# An antibody Fv against the Gnk2-homologous domain of cysteine-rich receptor-like protein kinase 21

Target sequence, from Arabidopsis thaliana: AEYIEYKYNTSFGQTNLTEFKSTWQALMDRVINKVDGSLYANSIQELGSFPFRSIYAIAQCNKDLTKLNCEKCLQHLRIDNRSCCRGIQVGYIARTSCFMRWDLQPF

Starting Fv: VH: QVQLVQSGAEVKKPGASVKVSCKASGYTFAEYFMHWVRQAPGQGLEWMGRINSGSGFTKYAPRLQDRVTMTRDTSTSTVYMELSSLRSEDTAVYYCARLSRREFSYWGQGTTVTVSS VL: DVVMTQSPLSLPVTLGQPASISCKSSQSLLDDEGKNVLNWFQQRPGQSPRRLIYEASKRDSGVPDRFSGSGSGTDFTLKISRVEAEDVGVYYCMQIYNEVNTFGQGTRLEIK

Co-folded model of the target and the binder:
Amino acid sequence: AEYIEYKYNTSFGQTNLTEFKSTWQALMDRVINKVDGSLYANSIQELGSFPFRSIYAIAQCNKDLTKLNCEKCLQHLRIDNRSCCRGIQVGYIARTSCFMRWDLQPF
Amino acid sequence: QVQLVQSGAEVKKPGASVKVSCKASGYTFAEYFMHWVRQAPGQGLEWMGRINSGSGFTKYAPRLQDRVTMTRDTSTSTVYMELSSLRSEDTAVYYCARLSRREFSYWGQGTTVTVSS
Amino acid sequence: DVVMTQSPLSLPVTLGQPASISCKSSQSLLDDEGKNVLNWFQQRPGQSPRRLIYEASKRDSGVPDRFSGSGSGTDFTLKISRVEAEDVGVYYCMQIYNEVNTFGQGTRLEIK
Repeated sequence: AEYIEYKYNTSFGQTNLTEFKSTWQALMDRVINKVDGSLYANSIQELGSFPFRSIYAIAQCNKDLTKLNCEKCLQHLRIDNRSCCRGIQVGYIARTSCFMRWDLQPF
Repeated sequence: QVQLVQSGAEVKKPGASVKVSCKASGYTFAEYFMHWVRQAPGQGLEWMGRINSGSGFTKYAPRLQDRVTMTRDTSTSTVYMELSSLRSEDTAVYYCARLSRREFSYWGQGTTVTVSS
Repeated sequence: DVVMTQSPLSLPVTLGQPASISCKSSQSLLDDEGKNVLNWFQQRPGQSPRRLIYEASKRDSGVPDRFSGSGSGTDFTLKISRVEAEDVGVYYCMQIYNEVNTFGQGTRLEIK
């Protein structure tokens, strides 16, 4: 499977990267588990790094996927992120049939 | 509807410990911090610390960090605050609160802890 | 620790008149995205506090538009354009900018 990645500068300076990575993982697990028949989900995870922030995330699949294939696609994106983009605090990662996006501000 | 429901009033002697619970409902517990704030009679609000309900990470006010412990149980959506080595100055109403930067904030009903000999 | 200093500490106001409460922080609360990480809370007698304003100037849903917040950096103001009887209580500013969060001392608003 192929993916299209898009990332932002990660230099926020004051974010504990260990806490960010574990928080991001928990958030994406939750978003993927929340995907239902609409093939879309969003969630938030508060982050304790200075200054106080939240991570906002969405996940979405093309409408022609089954729920199971959507979850598989999104799980693969989460794995892709670990190899290319771990610790990116604002970003977007996509495959042909699904994408995830996260930001430190609401979008 | 979001609710934060706290355990009942406590009367303690100096040197004892108290453990106050705060049960959350109406939102995804793991997404947010839970803060603890206390208010001594006739006094203002004092931030005690916070716990990330999802990860368990804590940060405590420096004045209290040797005596306060915060924990959570994700299966019951409940946060606990334990304050040890109680003194008469610890007499206060103790609140749990979800104090989000941008999301709505909510407060528990408060738990009165009285420390007297 | 960031010290939050409110003035006045006691504020008697005539019904229907404006009220203004100052909050000053010992360091800037402006983050790298241009947002001031400061909340305002109201505590009515015998009740738990509730938030009125977040990010210095944004009103929570359900808060009357007679409440407004302003300021940036270290100097912040909460204004009530026309005080009503239900506004009696204590008002607190709170910074959630750094790891250790702090409240101002509170401003008690009373009707003359």

The site centred on a target strand, Ser43 to Leu47, and the following loop, which carried Phe50, Pro51, Phe52 and Arg53. Heavy-chain CDR-H1 lay along the strand, while the light chain met the loop. Numbering is sequential along each chain and follows no antibody convention. All structures and outcomes described here are computed predictions that have not been verified by measurement.

## The strand and its flanking contacts

The first candidate combined heavy-chain E31L/R102I with light-chain I96F. Heavy-chain Glu31 had touched target Arg30 and Ile44, hydrogen-bonded to Ser43 and paired backbones with Glu46. Heavy-chain Arg102 had reached target Leu104 to Pro106, and light-chain Ile96 had rested on target Phe52. Relative to the starting Fv, which served as the reference, this candidate was predicted to bind far worse. It had no reliable placement on the target, and no single mutation could be blamed.

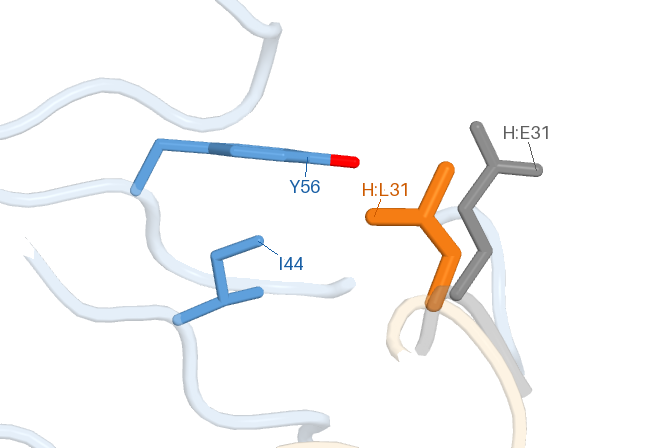
Heavy-chain E31L near target Ile44 and Tyr56, with the old binder laid onto the new pose, the old side chain gray, the new one orange and target residues blue. These views use one predicted model apiece and draw its polar contacts as dashes; the text goes by what most predictions agree on, which may be fewer bonds.

Heavy-chain A30H/E31N and light-chain N98F altered Glu31 again, along with the alanine whose backbone bonded to target Gln45 and the asparagine beside target Phe50. In the model, these mutations probably made the Fv bind worse, and they were set aside. Both new heavy-chain residues hydrogen-bonded to target Arg30, but bonds to target Leu104 and Gln105 disappeared elsewhere, perhaps outweighing the gain.

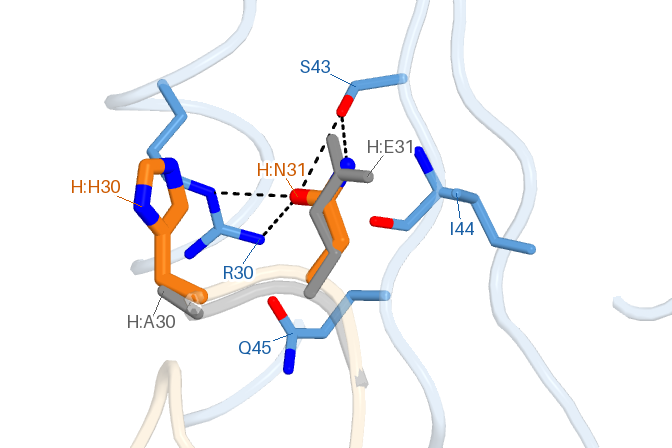
Heavy-chain A30H/E31N with target Arg30, Ser43, Ile44 and Gln45.

Heavy-chain E103I and light-chain N98L/E99L put hydrocarbon in place of three polar side chains. The first had lain against target Ile44, the second against target Phe50, and the third had grazed that same ring. With these mutations, the Fv was predicted to hold the target far less firmly. No dependable pose emerged to explain why.

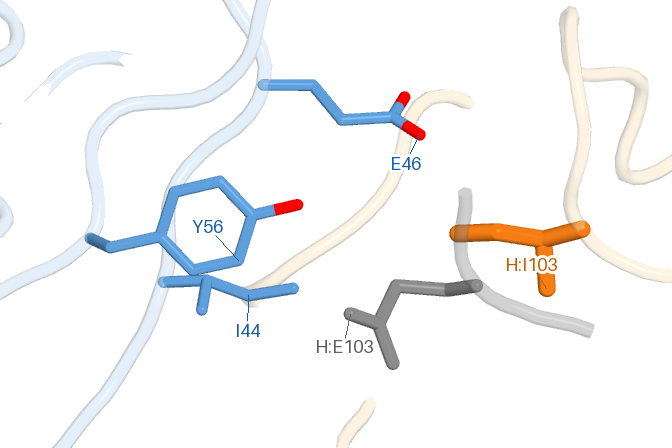
Heavy-chain E103I with target Ile44, Glu46 and Tyr56.

Heavy-chain N52R/S100F replaced two residues that hydrogen-bonded to target Glu46, while light-chain N98I changed a neighbour of target Phe50. Together the substitutions sharply reduced predicted affinity and left the binding geometry uncertain. A long arginine may have been unable to reproduce the asparagine's bond to the target backbone, although that mutation was never examined alone.

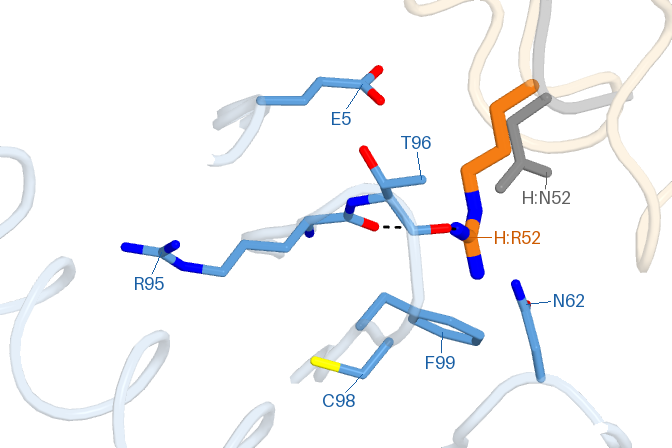
Heavy-chain N52R, with the old binder laid onto the new pose, among target Glu5, Asn62, Arg95, Thr96, Cys98 and Phe99.

Heavy-chain E31W, on its own, replaced the glutamate lying among target Arg30, Ser43 and Ile44. Were the Fv to take it on, the expected result would be weaker binding. The complex could not be modelled with confidence. The bulky indole plausibly fitted poorly where the two backbones had to approach closely.

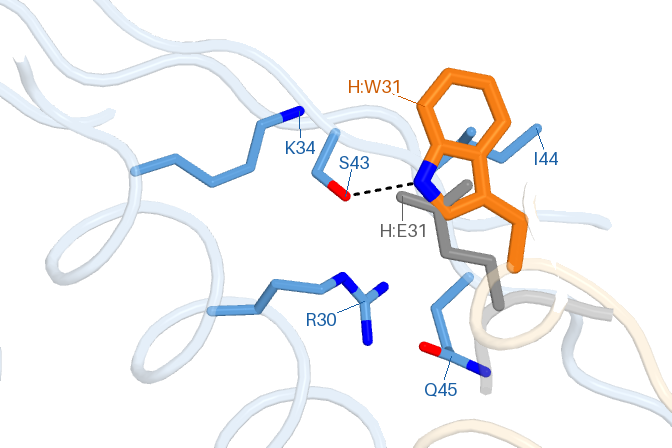
Heavy-chain E31W with target Arg30, Lys34, Ser43, Ile44 and Gln45.

## CDR-H3 and the target's aromatic loop

Heavy-chain S100K came with light-chain I96D/Y97W. The serine had bonded to target Glu46, the isoleucine had touched target Phe52, and the tyrosine had covered target Phe50 and Pro51. Relative to the reference, predicted binding was about the same, so the starting Fv stayed. In a shifted pose, heavy-chain Lys100 bonded to target Ser54 and the Phe52 backbone, and heavy-chain Arg50 formed a salt bridge with target Glu19. Lost CDR-H1 bonds to target Ser43 and Gln45 may have cancelled these gains.

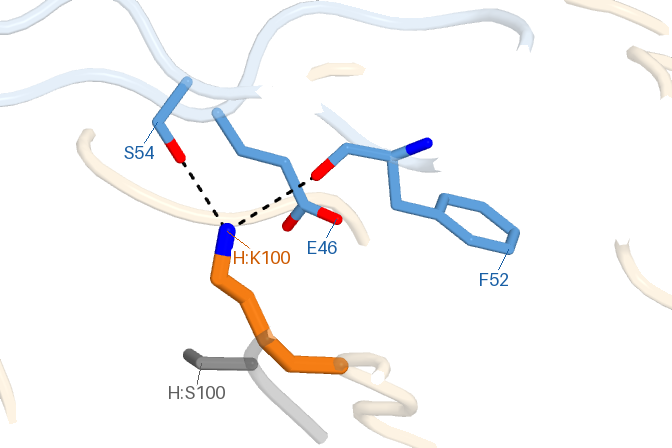
Heavy-chain S100K with target Glu46, Phe52 and Ser54.

Heavy-chain R102E reversed the charge of a residue that had bonded to the backbone of target Leu104 and leaned on Gln105 and Pro106. This one mutation made the modelled Fv bind far worse, with no trustworthy pose. Glutamate cannot donate hydrogen bonds as arginine does, and its charge may have been unwelcome in an interface that included target Glu46.

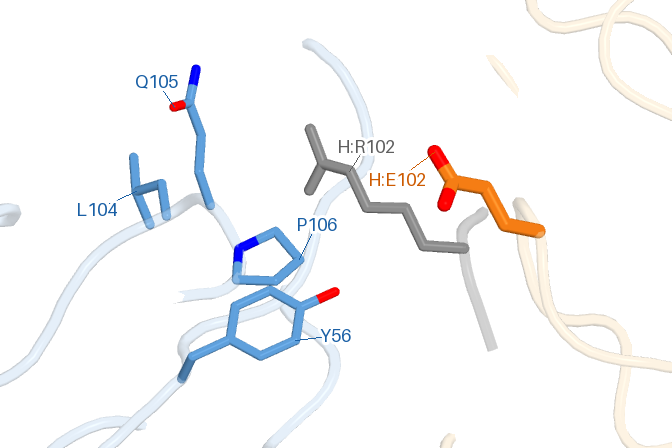
Heavy-chain R102E with target Tyr56, Leu104, Gln105 and Pro106.

Light-chain D31L exchanged the aspartate against target Pro51 for a nonpolar residue of similar shape. With it, the Fv was expected to hold the target much less firmly. Its placement became uncertain, suggesting that this part of CDR-L1 needed a small polar group despite facing a proline.

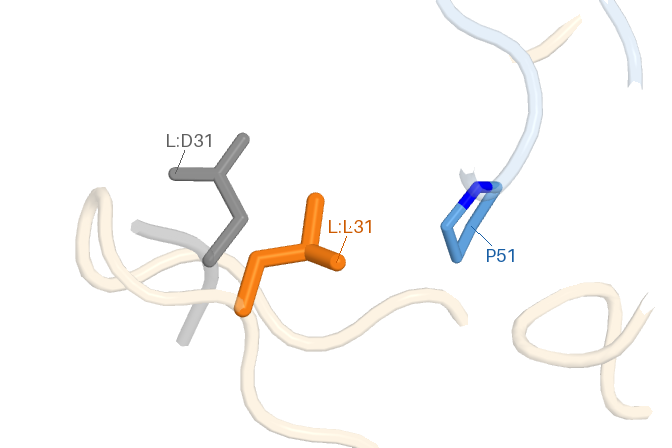
Light-chain D31L with target Pro51.

Heavy-chain R101Y and light-chain D32Y replaced an arginine that lay on target Phe52 and bonded to its backbone, and an aspartate salt-bridged to target Arg53. The pair was roughly neutral for predicted affinity and was not kept. The pose moved, with heavy-chain Tyr101 bonding to target Arg53 and light-chain Tyr32 settling against target Pro51 and Phe52. The two positions had effectively traded partners, apparently at little cost.

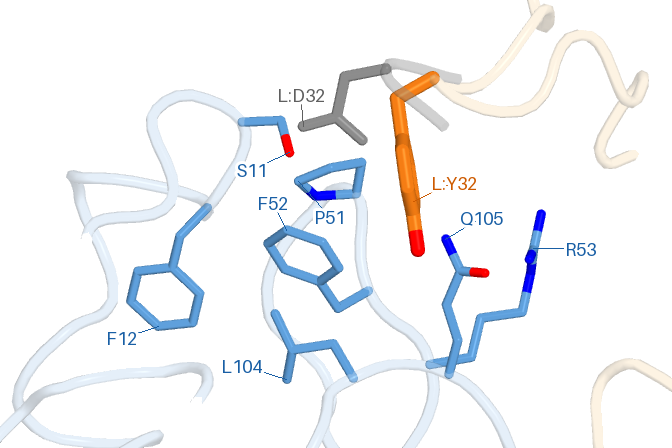
Light-chain D32Y with target Ser11, Phe12, Pro51, Phe52 and Arg53.

Heavy-chain R102A/E103Y shortened the arginine that reached target Leu104 to Pro106 and enlarged the residue beside target Ile44. Were the Fv to adopt both, the computed result would be a large loss of binding. No convincing pose was found. All three candidates lacking heavy-chain Arg102 had fared badly, which pointed to the arginine, though the tyrosine may have contributed.

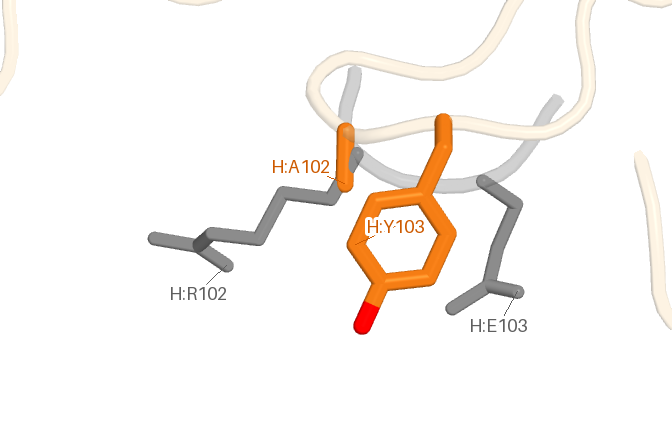
Heavy-chain R102A/E103Y, with the old binder laid onto the new pose and no target residue near enough to draw.

Heavy-chain F33N/S100F/R101N changed the centre of the interface. The phenylalanine had spanned target Glu46, Leu47, Gly48 and Phe52, the serine had bonded to Glu46, and the arginine had held Phe52. Relative to the reference, this candidate was predicted to bind far better, and it became the new reference.

In a shifted pose, heavy-chain Asn33 hydrogen-bonded to both the backbone and side chain of target Glu46. Heavy-chain Phe100 covered target Glu46 and Gly48, while heavy-chain Asn101 made scant contact. Heavy-chain Arg50 gained a salt bridge to target Glu19, and heavy-chain Arg102 moved its backbone-directed bond from target Leu104 to Phe52. Since S100F had also appeared in a much poorer candidate, its ring may have needed the room vacated by heavy-chain Phe33, but the gain could be assigned only to the trio.

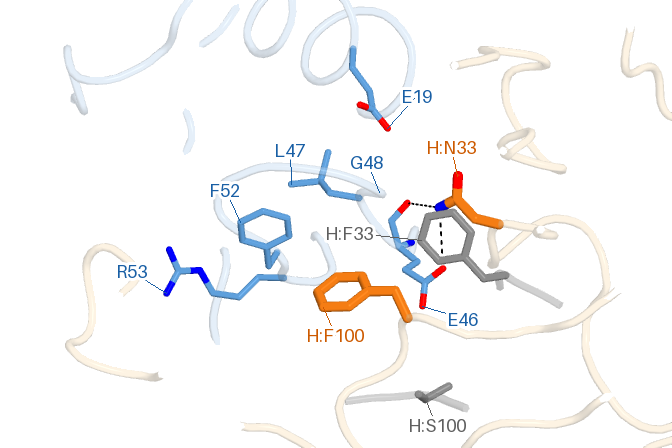
Heavy-chain F33N/S100F with target Glu19, Glu46, Leu47, Gly48, Phe52 and Arg53.

## CDR-H1 and CDR-L1

Heavy-chain A30L/E31R and light-chain D32I altered two residues backbone-bonded to target Gln45 and Glu46, and the aspartate paired with target Arg53. The mutations made the modelled Fv bind little differently, and the reference stood. The backbone bonds survived a change of pose, heavy-chain Leu30 met target Arg30, and light-chain Ile32 met target Phe12. This packing may have been offset by the lost salt bridge and by heavy-chain Arg31 approaching the like charge of target Lys34.

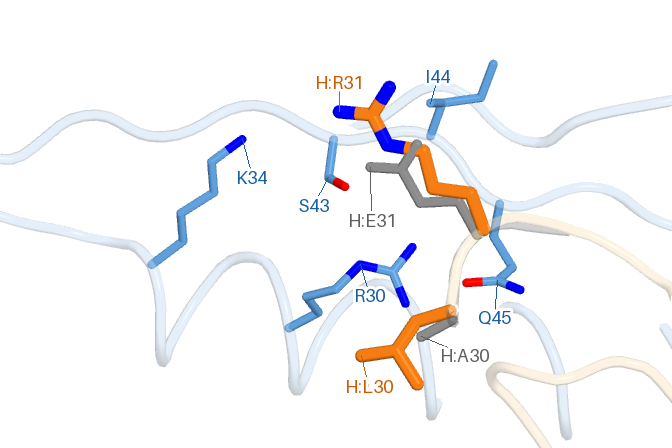
Heavy-chain A30L/E31R with target Arg30, Lys34, Ser43, Ile44 and Gln45.

Light-chain V37G removed a side chain that had rested on target Phe52. With it, the Fv was predicted to hold the target slightly more firmly, and the mutation was carried forward. The glycine only brushed target Phe50. Extra room for the aromatic loop was a possible benefit, but the contacts offered no clear explanation.

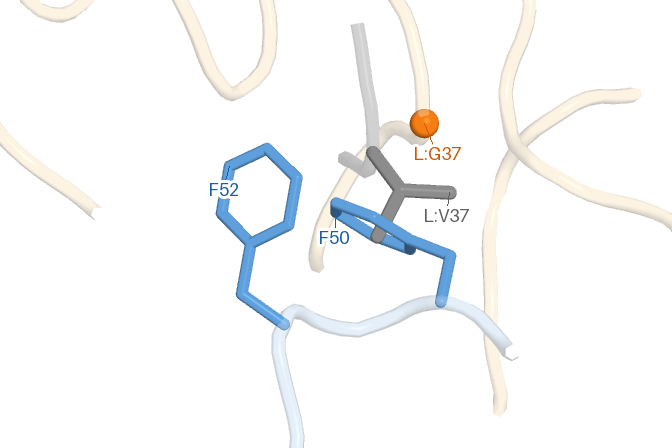
Light-chain V37G with target Phe50 and Phe52.

Heavy-chain E31Q and light-chain D31S removed two negative charges. The glutamate had touched target Ile44 and paired backbones with Glu46, and the aspartate had lain against target Phe50 and Pro51. The substitutions enhanced predicted affinity, and both entered the reference. Heavy-chain Gln31 kept the backbone pairing and bonded to target Ser43, while light-chain Ser31 retained both loop contacts. Light-chain Tyr97 gained target Gln14 and Phe50, and light-chain Glu99 bonded to target Asn16, although the salt bridge to target Arg53 was lost. Neutral polar residues may have seated the loops better, but their separate contributions were unresolved.

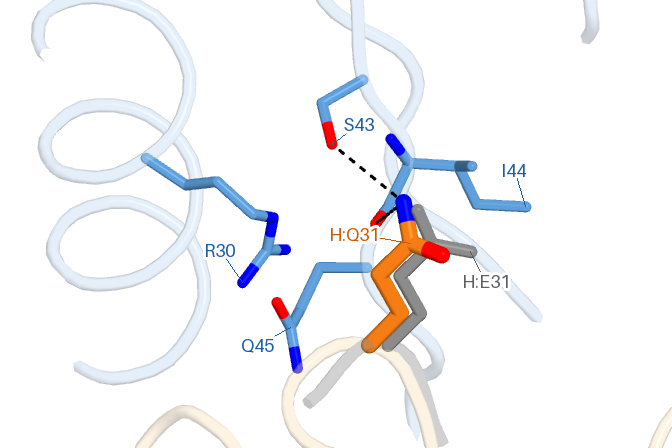
Heavy-chain E31Q with target Arg30, Ser43, Ile44 and Gln45.

## The target helix and the rim

Heavy-chain A30N/F57H changed the alanine backbone-bonded to target Gln45 and the ring lying on Thr18 and Glu19 of the target helix. Were the Fv to take on this pair, binding would be expected to weaken. Heavy-chain Asn30 added a backbone bond to target Arg30, but heavy-chain His57 no longer reached target Thr18. Light-chain Glu99 also lost its bond to target Asn16 and approached target Glu19. Reduced packing and charge repulsion could each have contributed.

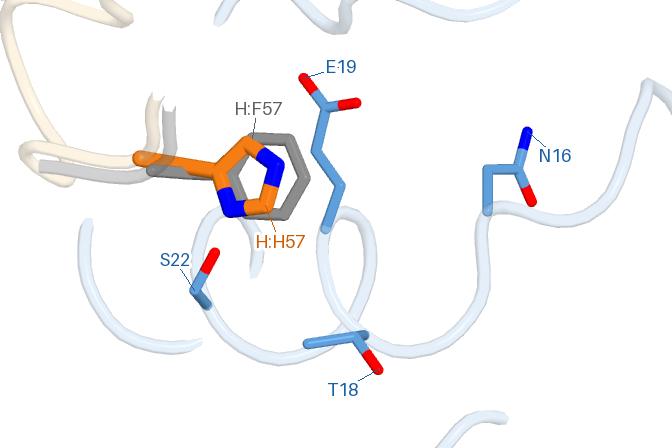
Heavy-chain F57H with target Asn16, Thr18, Glu19 and Ser22.

Heavy-chain Q31K/S55H and light-chain S31I replaced, respectively, the partners of target Ser43, of Ser22, and of Phe50 and Pro51. Relative to the reference, this candidate was predicted to bind worse. Heavy-chain His55 gained a bond to target Thr23, but heavy-chain Lys31 lacked the one to target Ser43. Light-chain Ile31 kept its loop contacts, while light-chain Tyr97 lost target Gln14 and Phe50. The result echoed light-chain D31L, without isolating the isoleucine as the cause.

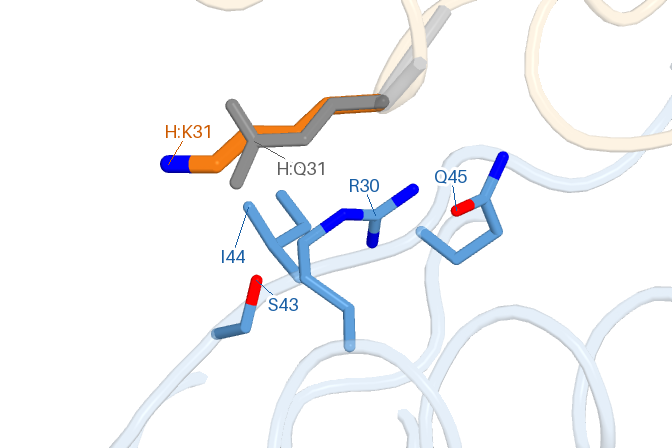
Heavy-chain Q31K with target Arg30, Ser43, Ile44 and Gln45.

Light-chain D32T replaced an aspartate that by then hydrogen-bonded to target Ser11. It made no appreciable difference to computed binding and was not adopted. The threonine scarcely reached that serine, and CDR-L3 contacts with target Gln14, Asn16 and Phe50 were lost. A new backbone bond from heavy-chain Phe100 to target Arg53 may have compensated.

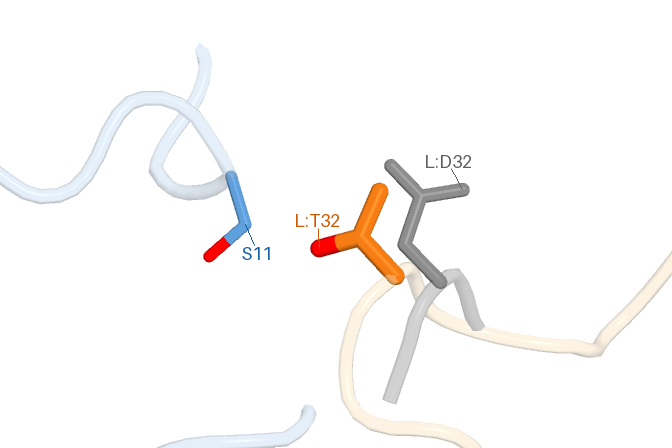
Light-chain D32T with target Ser11.

## What the site asks of a binder

The best design carried heavy-chain E31Q/F33N/S100F/R101N and light-chain D31S/V37G. It was predicted to bind far better than the starting Fv, through a confidently modelled interface.

Final Fv: VH: QVQLVQSGAEVKKPGASVKVSCKASGYTFAQYNMHWVRQAPGQGLEWMGRINSGSGFTKYAPRLQDRVTMTRDTSTSTVYMELSSLRSEDTAVYYCARLFNREFSYWGQGTTVTVSS VL: DVVMTQSPLSLPVTLGQPASISCKSSQSLLSDEGKNGLNWFQQRPGQSPRRLIYEASKRDSGVPDRFSGSGSGTDFTLKISRVEAEDVGVYYCMQIYNEVNTFGQGTRLEIK

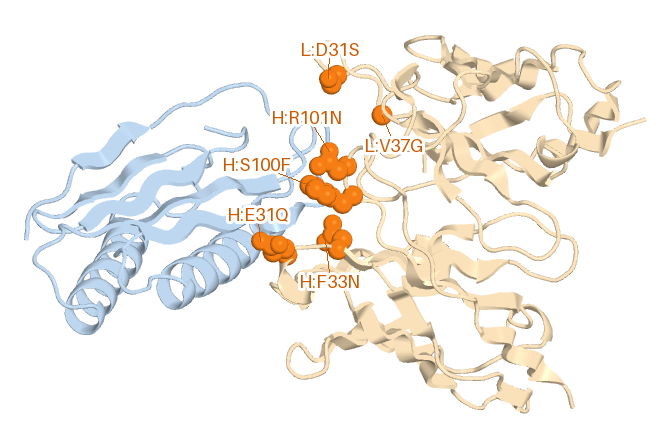
The final complex, with the target pale blue, the binder pale orange and side chains that differ from the start as orange spheres.

The predictions favoured an interface built around target Gln45 and Glu46, held by the backbone of heavy-chain residues 30, 31 and 33 and by heavy-chain Asn52. The largest gain came with asparagines at heavy-chain 33 and 101 and an aromatic ring at 100, taken as a set. Along the target helix, the preferred design placed heavy-chain Arg50 against Glu19 and heavy-chain Phe57 over Thr18 and Glu19.

On the flanks, the predictions favoured a pair of neutral polar residues: glutamine at heavy-chain 31, facing target Ser43, and a small serine at light-chain 31, facing target Phe50 and Pro51. Light-chain Ile96 and Tyr97 supplied nonpolar surface for target Phe50, and glycine at light-chain 37 helped slightly. Light-chain 32 was tolerant, and its salt bridge appeared dispensable.

The clearest things to avoid were tryptophan at heavy-chain 31, leucine at light-chain 31 and glutamate at heavy-chain 102. Each alone weakened the predicted binding of the starting Fv, although heavy-chain Arg102 was not among the final contacts.